# Side chains at the interface of a nanobody and a Varibaculum oxidoreductase

The target is a Gfo/Idh/MocA family oxidoreductase from Varibaculum, possibly a single domain of it: MLKFGLLGAGRIGHVHAKTLAANPDASLEVVFDIRQEAADELAKKYGGRGVTDEKEIWDNPDIDAVIIGSPTPLHVPHIIAAAKSGKAALCEKPVAMETAKVEELREALKGLDPTVMMGFNRRFDP

The starting binder is a nanobody of 118 residues: EVQLVESGGGLVQAGGSLRLSCAASGSSSPIKEMRWYRQAPGKQRELVASISSSGSTYYVDSVKGRFTISRDNAENTLYLQMNSLKPEDTAVYYCWDRRLDNLFPAYWGQGTQVTVSS

Modelled complex:
Amino acid sequence: MLKFGLLGAGRIGHVHAKTLAANPDASLEVVFDIRQEAADELAKKYGGRGVTDEKEIWDNPDIDAVIIGSPTPLHVPHIIAAAKSGKAALCEKPVAMETAKVEELREALKGLDPTVMMGFNRRFDP
Amino acid sequence: EVQLVESGGGLVQAGGSLRLSCAASGSSSPIKEMRWYRQAPGKQRELVASISSSGSTYYVDSVKGRFTISRDNAENTLYLQMNSLKPEDTAVYYCWDRRLDNLFPAYWGQGTQVTVSS
Repeated sequence: MLKFGLLGAGRIGHVHAKTLAANPDASLEVVFDIRQEAADELAKKYGGRGVTDEKEIWDNPDIDAVIIGSPTPLHVPHIIAAAKSGKAALCEKPVAMETAKVEELREALKGLDPTVMMGFNRRFDP
Repeated sequence: EVQLVESGGGLVQAGGSLRLSCAASGSSSPIKEMRWYRQAPGKQRELVASISSSGSTYYVDSVKGRFTISRDNAENTLYLQMNSLKPEDTAVYYCWDRRLDNLFPAYWGQGTQVTVSS
């Protein structure tokens, strides 16, 4: 049983949470959104608990992987946080819109394996 | 079955040194990356250092220059040499690894206590 955290409880977050809920080998444990009501609504539908502090995901050793459903400007920060917390990151394209952000990611993770997967939806379909 | 077993923790005076070890066993899959994490009382678990299979290292700023991570690929053993220890280094230290053929889940050890007295 792979245990997931979800970053973002918007439209894309709901799509990913539904995909996780349909997979018997995965569980949604924590849903982060800055809007408590959005996080709670998604968690009520698909499992887990809603939080407004993303440290609840990063600092939870029982979470194996995160799905990055946040807006594109937050993809690089979230990939860095996942890498530092020892979690795999499943991220929608694009990772970043600017070359400077890609270089920031590379430098922040020098010597550290980020383990990023793109197109992850098909890997967890039933 | 993957197992990570830490050892080498203990009580040491500030300014002293300790060397932690982590023996990794199980699964025939080669180890991609190994890390040390620590968790101080009342705090969240944090990354300390990592080392890749090629020997590339990463350290958090608070331990740079004082701690040295190393690995013995033949014995699948991870080490952390901790010098110039400070009371704020007091924590349970955890070994972590990720295998080449299976990115999920990463594996954790049970932890070893390090206590640095002033």

Residues are numbered sequentially along each chain, without an antibody numbering scheme. All structures and binding effects described here were computed, and none was measured.

The site centred on the target's Ala83 to Gly86, where a helix runs into a loop, and on a second loop carrying Gly111, Leu112 and Asp113. Beside these lay a hydrophobic patch that included the strand residues Leu2, Ala88, Leu90 and Met117, with acidic Asp64 nearby. The nanobody met this surface with its three CDR loops and part of its framework. Each step made one replacement in the current lead, which at first was the starting binder.

## 1. Y58N

Against the current lead, Y58N was predicted to lose on binding. The binder's Tyr58, in CDR2, had rested against the target's Gly111 and Leu112. With asparagine, the complex could not be modelled reliably. A short amide probably covers this part of the loop less well than a broad ring.

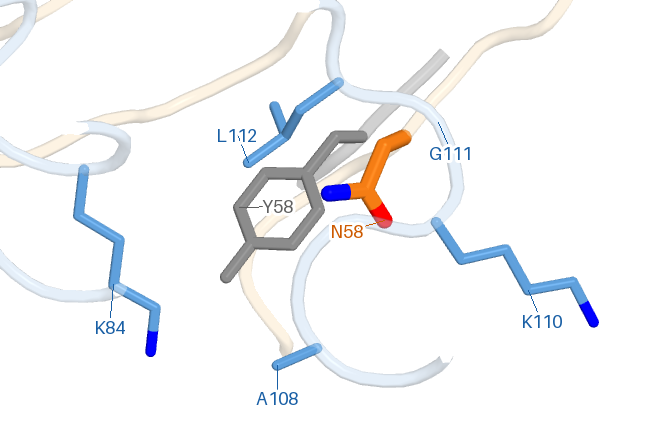
Y58N near the target's Gly111 and Leu112, with the old side chain in gray, the new one in orange and target residues in blue. Only one of the repeated predictions is pictured each time, with dashes for its possible hydrogen bonds; the text follows the consensus of the predictions, so the two can differ.

## 2. Y58F

Y58F seemed to hurt predicted binding. Phenylalanine retained the ring that had lain on the target's Gly111 and Leu112, yet no trustworthy pose emerged. This suggests that the tyrosine hydroxyl mattered, although the starting contacts did not show why. Tyr58 stayed.

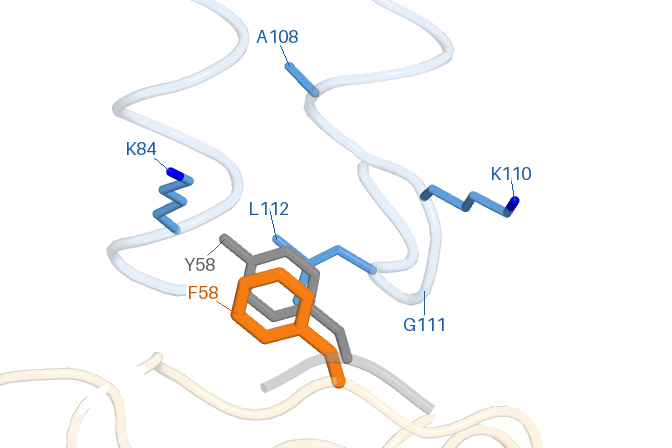
Y58F with the target's Lys84, Gly111 and Leu112.

## 3. R35Q

With R35Q, the computed affinity for the target fell. The binder's Arg35, in CDR1, had hydrogen-bonded to the backbone of the target's Ala83 and Asp113 while touching Leu112, linking both halves of the site. Glutamine left the binding geometry uncertain. It can donate hydrogen bonds, but may be too short to span that gap.

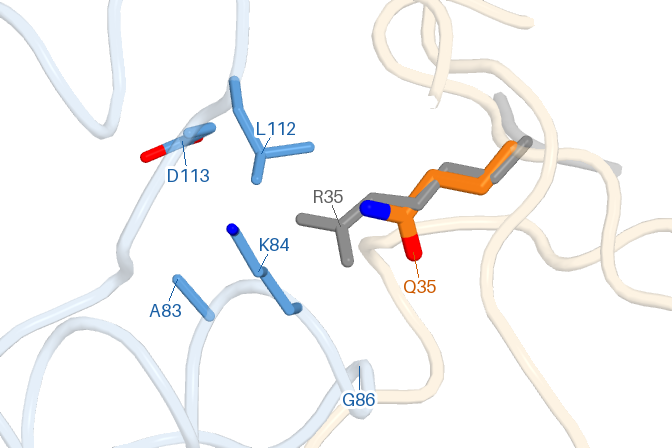
R35Q laid onto the earlier pose, near the target's Ala83, Leu112 and Asp113.

## 4. R35H

R35H likely lost to the current lead in modelled binding, and it gave no dependable pose. Histidine is compact and mostly uncharged at neutral pH, so it was presumably a poor substitute for arginine's long reach to the backbone of the target's Ala83 and Asp113.

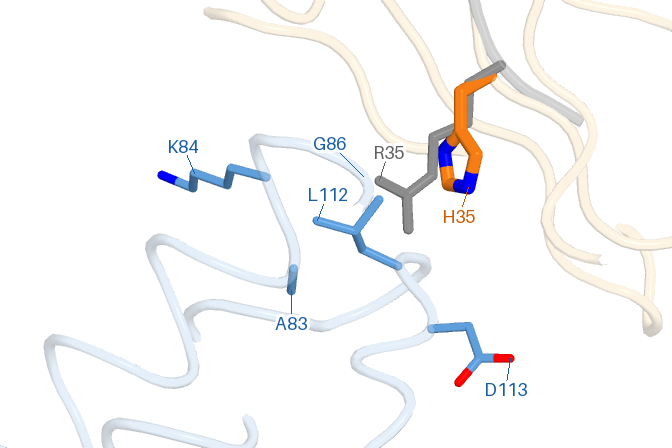
R35H laid onto the earlier pose, with the target's Ala83, Gly86 and Asp113.

## 5. R35K

R35K appeared to weaken predicted binding. Lysine preserved the positive charge and much of the length, but the binder again could not be placed with confidence. Charge alone was evidently insufficient. Arginine's flat guanidinium group spreads its hydrogen-bond donors more widely than lysine's amine, which may suit separated backbone carbonyls.

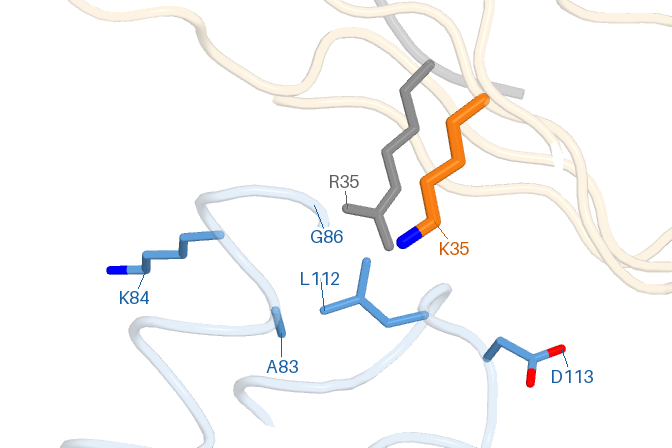
R35K beside the target's Ala83, Leu112 and Asp113.

## 6. R35N

With R35N, the expected affinity dropped. Asparagine is shorter even than glutamine, and it yielded no convincing arrangement to replace the bonds to the target's Ala83 and Asp113. The results at this position pointed to a need for both reach and a guanidinium group, and Arg35 remained.

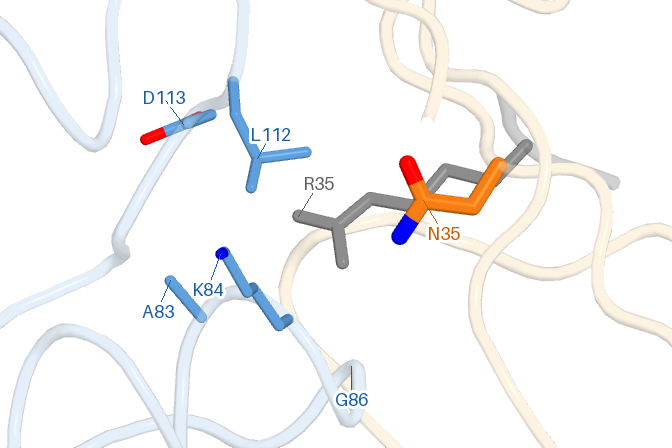
R35N laid onto the earlier pose, near the target's Ala83, Lys84 and Asp113.

## 7. R98M

Against the current lead, R98M was expected to bind less well. The binder's Arg98, in CDR3, had hydrogen-bonded to the backbone of the target's Gly86 and to Thr115, against which it also lay. Methionine is long and flexible but has no side-chain donor, which may explain why the pose became uncertain. Arg98 was kept.

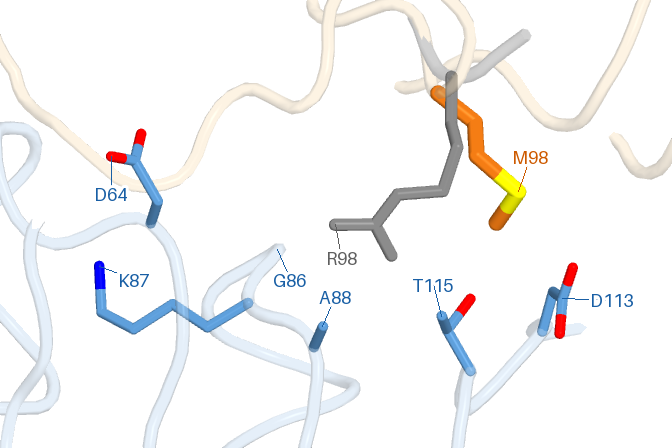
R98M laid onto the earlier pose, with the target's Gly86, Asp113 and Thr115.

## 8. F104P

F104P seemed to help predicted binding. The binder's Phe104, in CDR3, had covered the target's Leu2, Ala65, Ala88, Leu90, Met117 and Phe124. Proline reached only Leu2, Ala88 and Met117, so the contacts did not account for the gain. Its ring restricts the backbone and may have steadied the loop next to the binder's Pro105. This variant became the current lead.

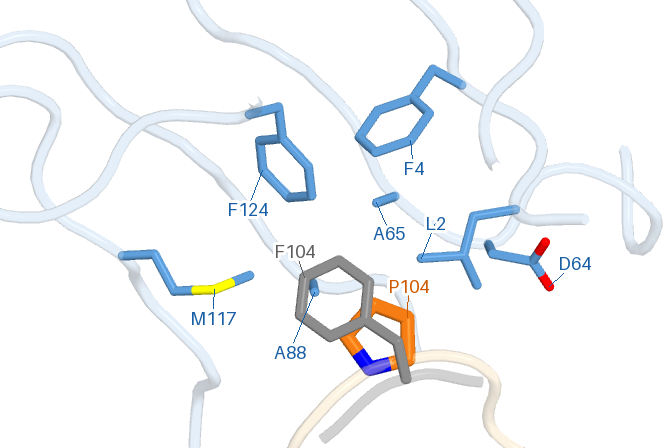
F104P among the target's Leu2, Ala65, Ala88, Met117 and Phe124.

## 9. L103T

With L103T, the modelled affinity declined. The binder's Leu103, in CDR3, had leaned on the target's Met117, whereas threonine made no lasting contact. The binder's Pro104 also came away from Leu2. Its Arg98 newly touched Asp113 and its Pro105 touched Ala88, apparently without compensating. A smaller, more polar side chain probably suited the hydrophobic patch less well, and Leu103 stayed.

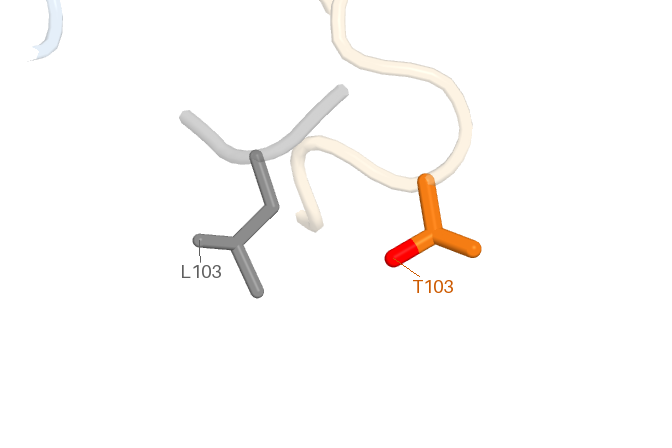
L103T with the old binder laid onto the new pose, and no target residue close enough to be drawn.

## 10. Y58K

Y58K was predicted to lose to the current lead by a wide margin, and no reliable pose was found. Lysine removed the ring from the target's Gly111 and Leu112, and it may also have brought positive charge too near the target's Lys84. Like asparagine and phenylalanine, it could not offer a ring and a hydroxyl together. Tyr58 was retained.

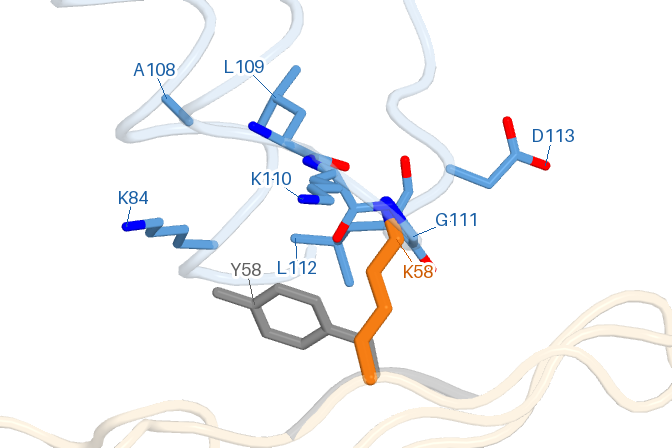
Y58K laid onto the earlier pose, near the target's Lys84, Lys110, Gly111 and Leu112.

## 11. P105R

P105R appeared to improve predicted binding. The binder's Pro105, in CDR3, had sat against the target's Leu2 and Asp64. Arginine kept the Leu2 contact and added a hydrogen bond to the backbone of Met1, which proline has no donor to make. The binder's Arg98 also regained its bond to the Gly86 backbone. These polar links plausibly supplied the gain, and the current lead now carried F104P+P105R.

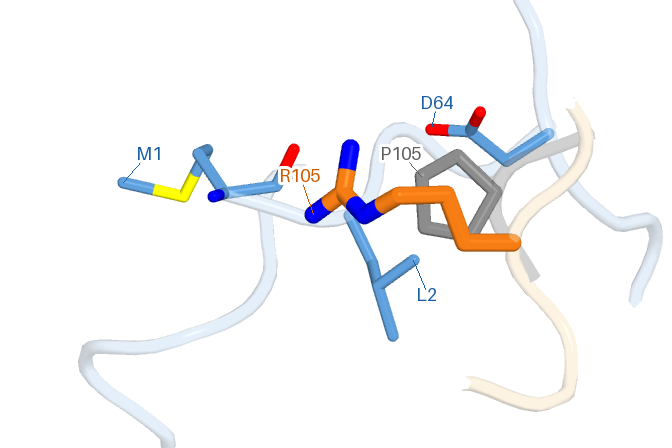
P105R with the target's Met1, Leu2 and Asp64.

## 12. R98F

With R98F, the computed affinity fell sharply. Phenylalanine touched the target's Ala88 in place of arginine's hydrogen bonds to Gly86 and Thr115, and the binder moved on the surface. Its Lys32 lost a salt bridge to the target's Asp113. Its Arg35 traded a backbone bond at Ala83 for one at Lys87, while its Tyr37 picked up the Ala83 backbone.

The move also relieved a clash of charges between the binder's Glu33 and the target's Asp113, but evidently not enough. As with methionine, removing the donors at position 98 seemed to unsettle the whole interface, so arginine stayed.

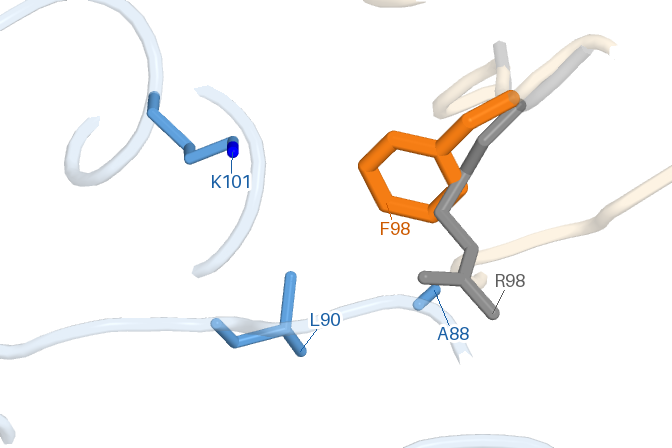
R98F with the old binder laid onto the new pose, near the target's Ala88, Leu90 and Lys101.

## 13. W96N

Against the current lead, W96N was expected to bind far less well. The binder's Trp96, at the base of CDR3, had both covered the target's Gly86 and hydrogen-bonded to its backbone. Glycine leaves the main chain exposed, which suits a flat indole with an NH donor. Asparagine has a donor but little surface, and it gave no credible pose. Trp96 was kept.

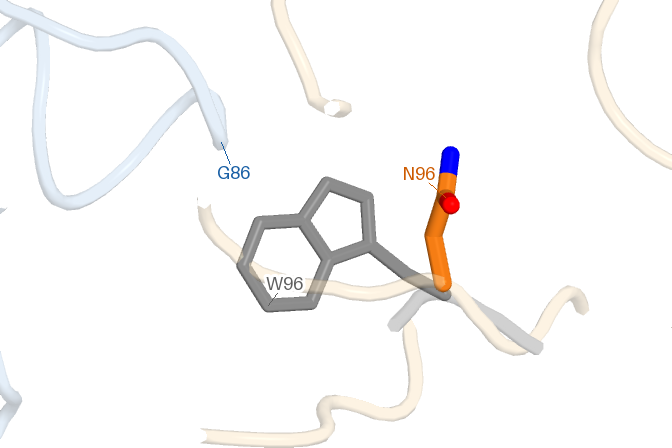
W96N laid onto the earlier pose, beside the target's Gly86.

## 14. P104F

P104F seemed to strengthen predicted binding. In the current lead, the binder's Pro104 had touched only the target's Leu2 and Met117. The restored phenylalanine reached Ala88 and Leu90 as well, and the binder's Arg105 formed a salt bridge with the target's Asp64. This variant became the current lead.

The result reversed step 8, but the neighbouring residue had changed. Proline was favored at 104 beside Pro105, and phenylalanine beside Arg105. The two positions therefore appeared to be coupled, perhaps through the shape of the loop.

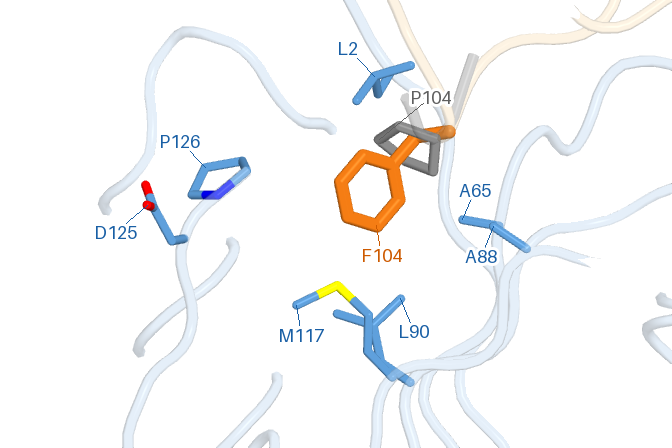
P104F among the target's Leu2, Ala88, Leu90 and Met117.

## 15. N102Y

With N102Y, the modelled affinity dropped steeply. The binder's Asn102, in CDR3, had only grazed the target's Leu2. Tyrosine brought a backbone hydrogen bond with the target's Arg123, and the binder's Leu103 moved onto Leu2. However, its Phe104 lost Leu2, Ala88 and Leu90. The bulky ring probably rearranged the loop at the cost of that packing, and Asn102 stayed.

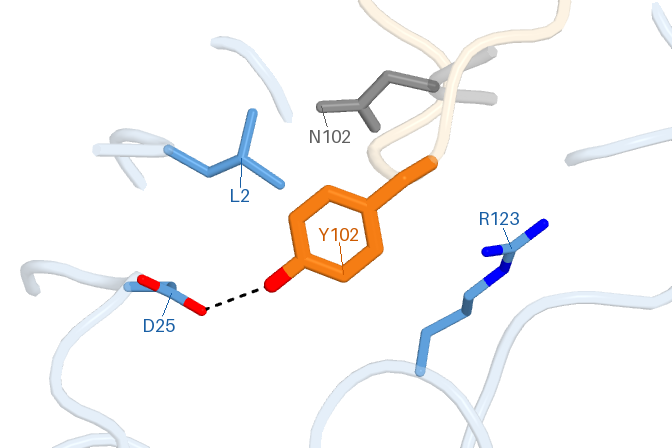
N102Y with the target's Leu2, Asp25 and Arg123.

## 16. R105H

R105H was predicted to fall well behind the current lead on binding. The salt bridge from the binder's Arg105 to the target's Asp64 became a hydrogen bond from histidine. A mostly neutral ring probably complements a carboxylate less well than a positive guanidinium does. Arg105 was retained.

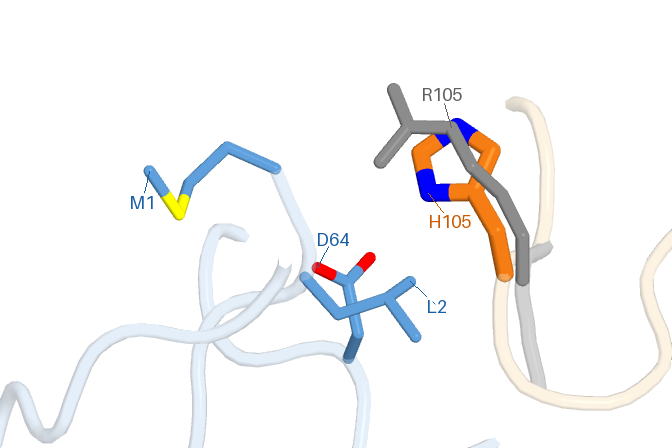
R105H near the target's Met1, Leu2 and Asp64.

## 17. S56Y

S56Y appeared to hurt predicted binding badly. The binder's Ser56, in CDR2, had just brushed the target's Gly111, and the larger tyrosine found no stable partner. Elsewhere, the binder's Arg105 lost its salt bridge to Asp64. The local contacts did not explain that effect in another loop. Ser56 was kept.

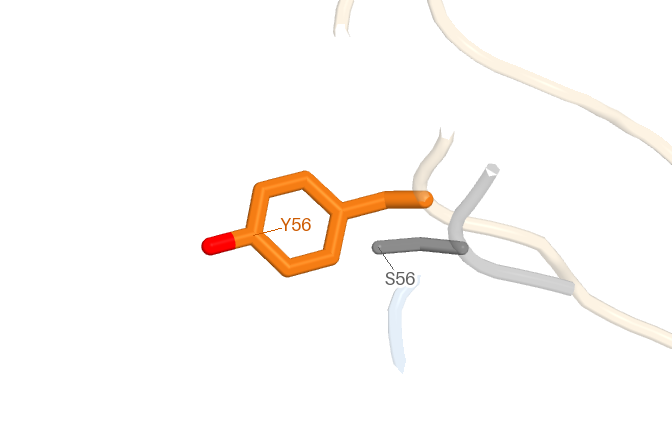
S56Y, with no target residue close enough to be drawn.

## The resulting design and what the target favors

The best design overall came from step 14: EVQLVESGGGLVQAGGSLRLSCAASGSSSPIKEMRWYRQAPGKQRELVASISSSGSTYYVDSVKGRFTISRDNAENTLYLQMNSLKPEDTAVYYCWDRRLDNLFRAYWGQGTQVTVSS

Because position 104 had returned to phenylalanine, this design differed from the start only by P105R. It was predicted to bind far better than the starting nanobody, and its interface was modelled with confidence.

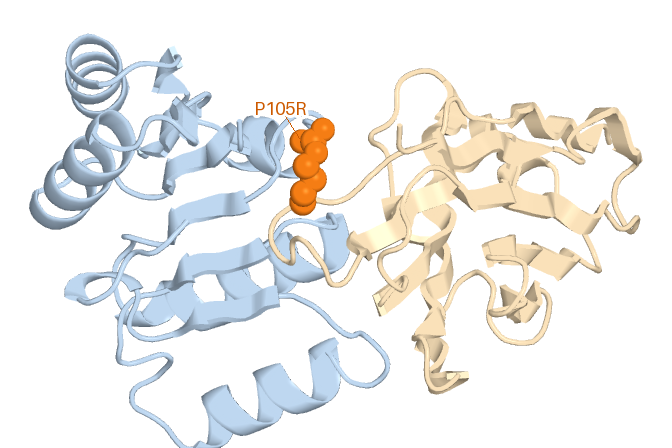
The whole final complex, with the target in pale blue, the binder in pale orange and the side chain that differs from the start as orange spheres.

The predictions favor hydrogen-bond donors facing the exposed backbone from the target's Ala83 to Gly86. In the final model, the binder's Arg35 bonded to Ala83, and its Trp96 and Arg98 bonded to Gly86. Its Tyr37 at the same stretch and its Lys32 salt bridge to Asp113 also contributed contacts, though neither was varied.

The predictions also favor tyrosine at binder position 58, where it covered the target's Gly111 and Leu112 and, in the final model, hydrogen-bonded to Lys84. In CDR3 they favor leucine at 103 and a pairing of Phe104, on the target's Leu2, Ala88, Leu90 and Met117, with Arg105 opposite Asp64.

They argue against shorter side chains at binder positions 35 and 96, nonpolar ones at 98, histidine at 105, and tyrosine at the lightly engaged positions 56 and 102. Even the conservative R35K and Y58F were disfavored, and the preferred residue at 104 depended on its neighbour at 105.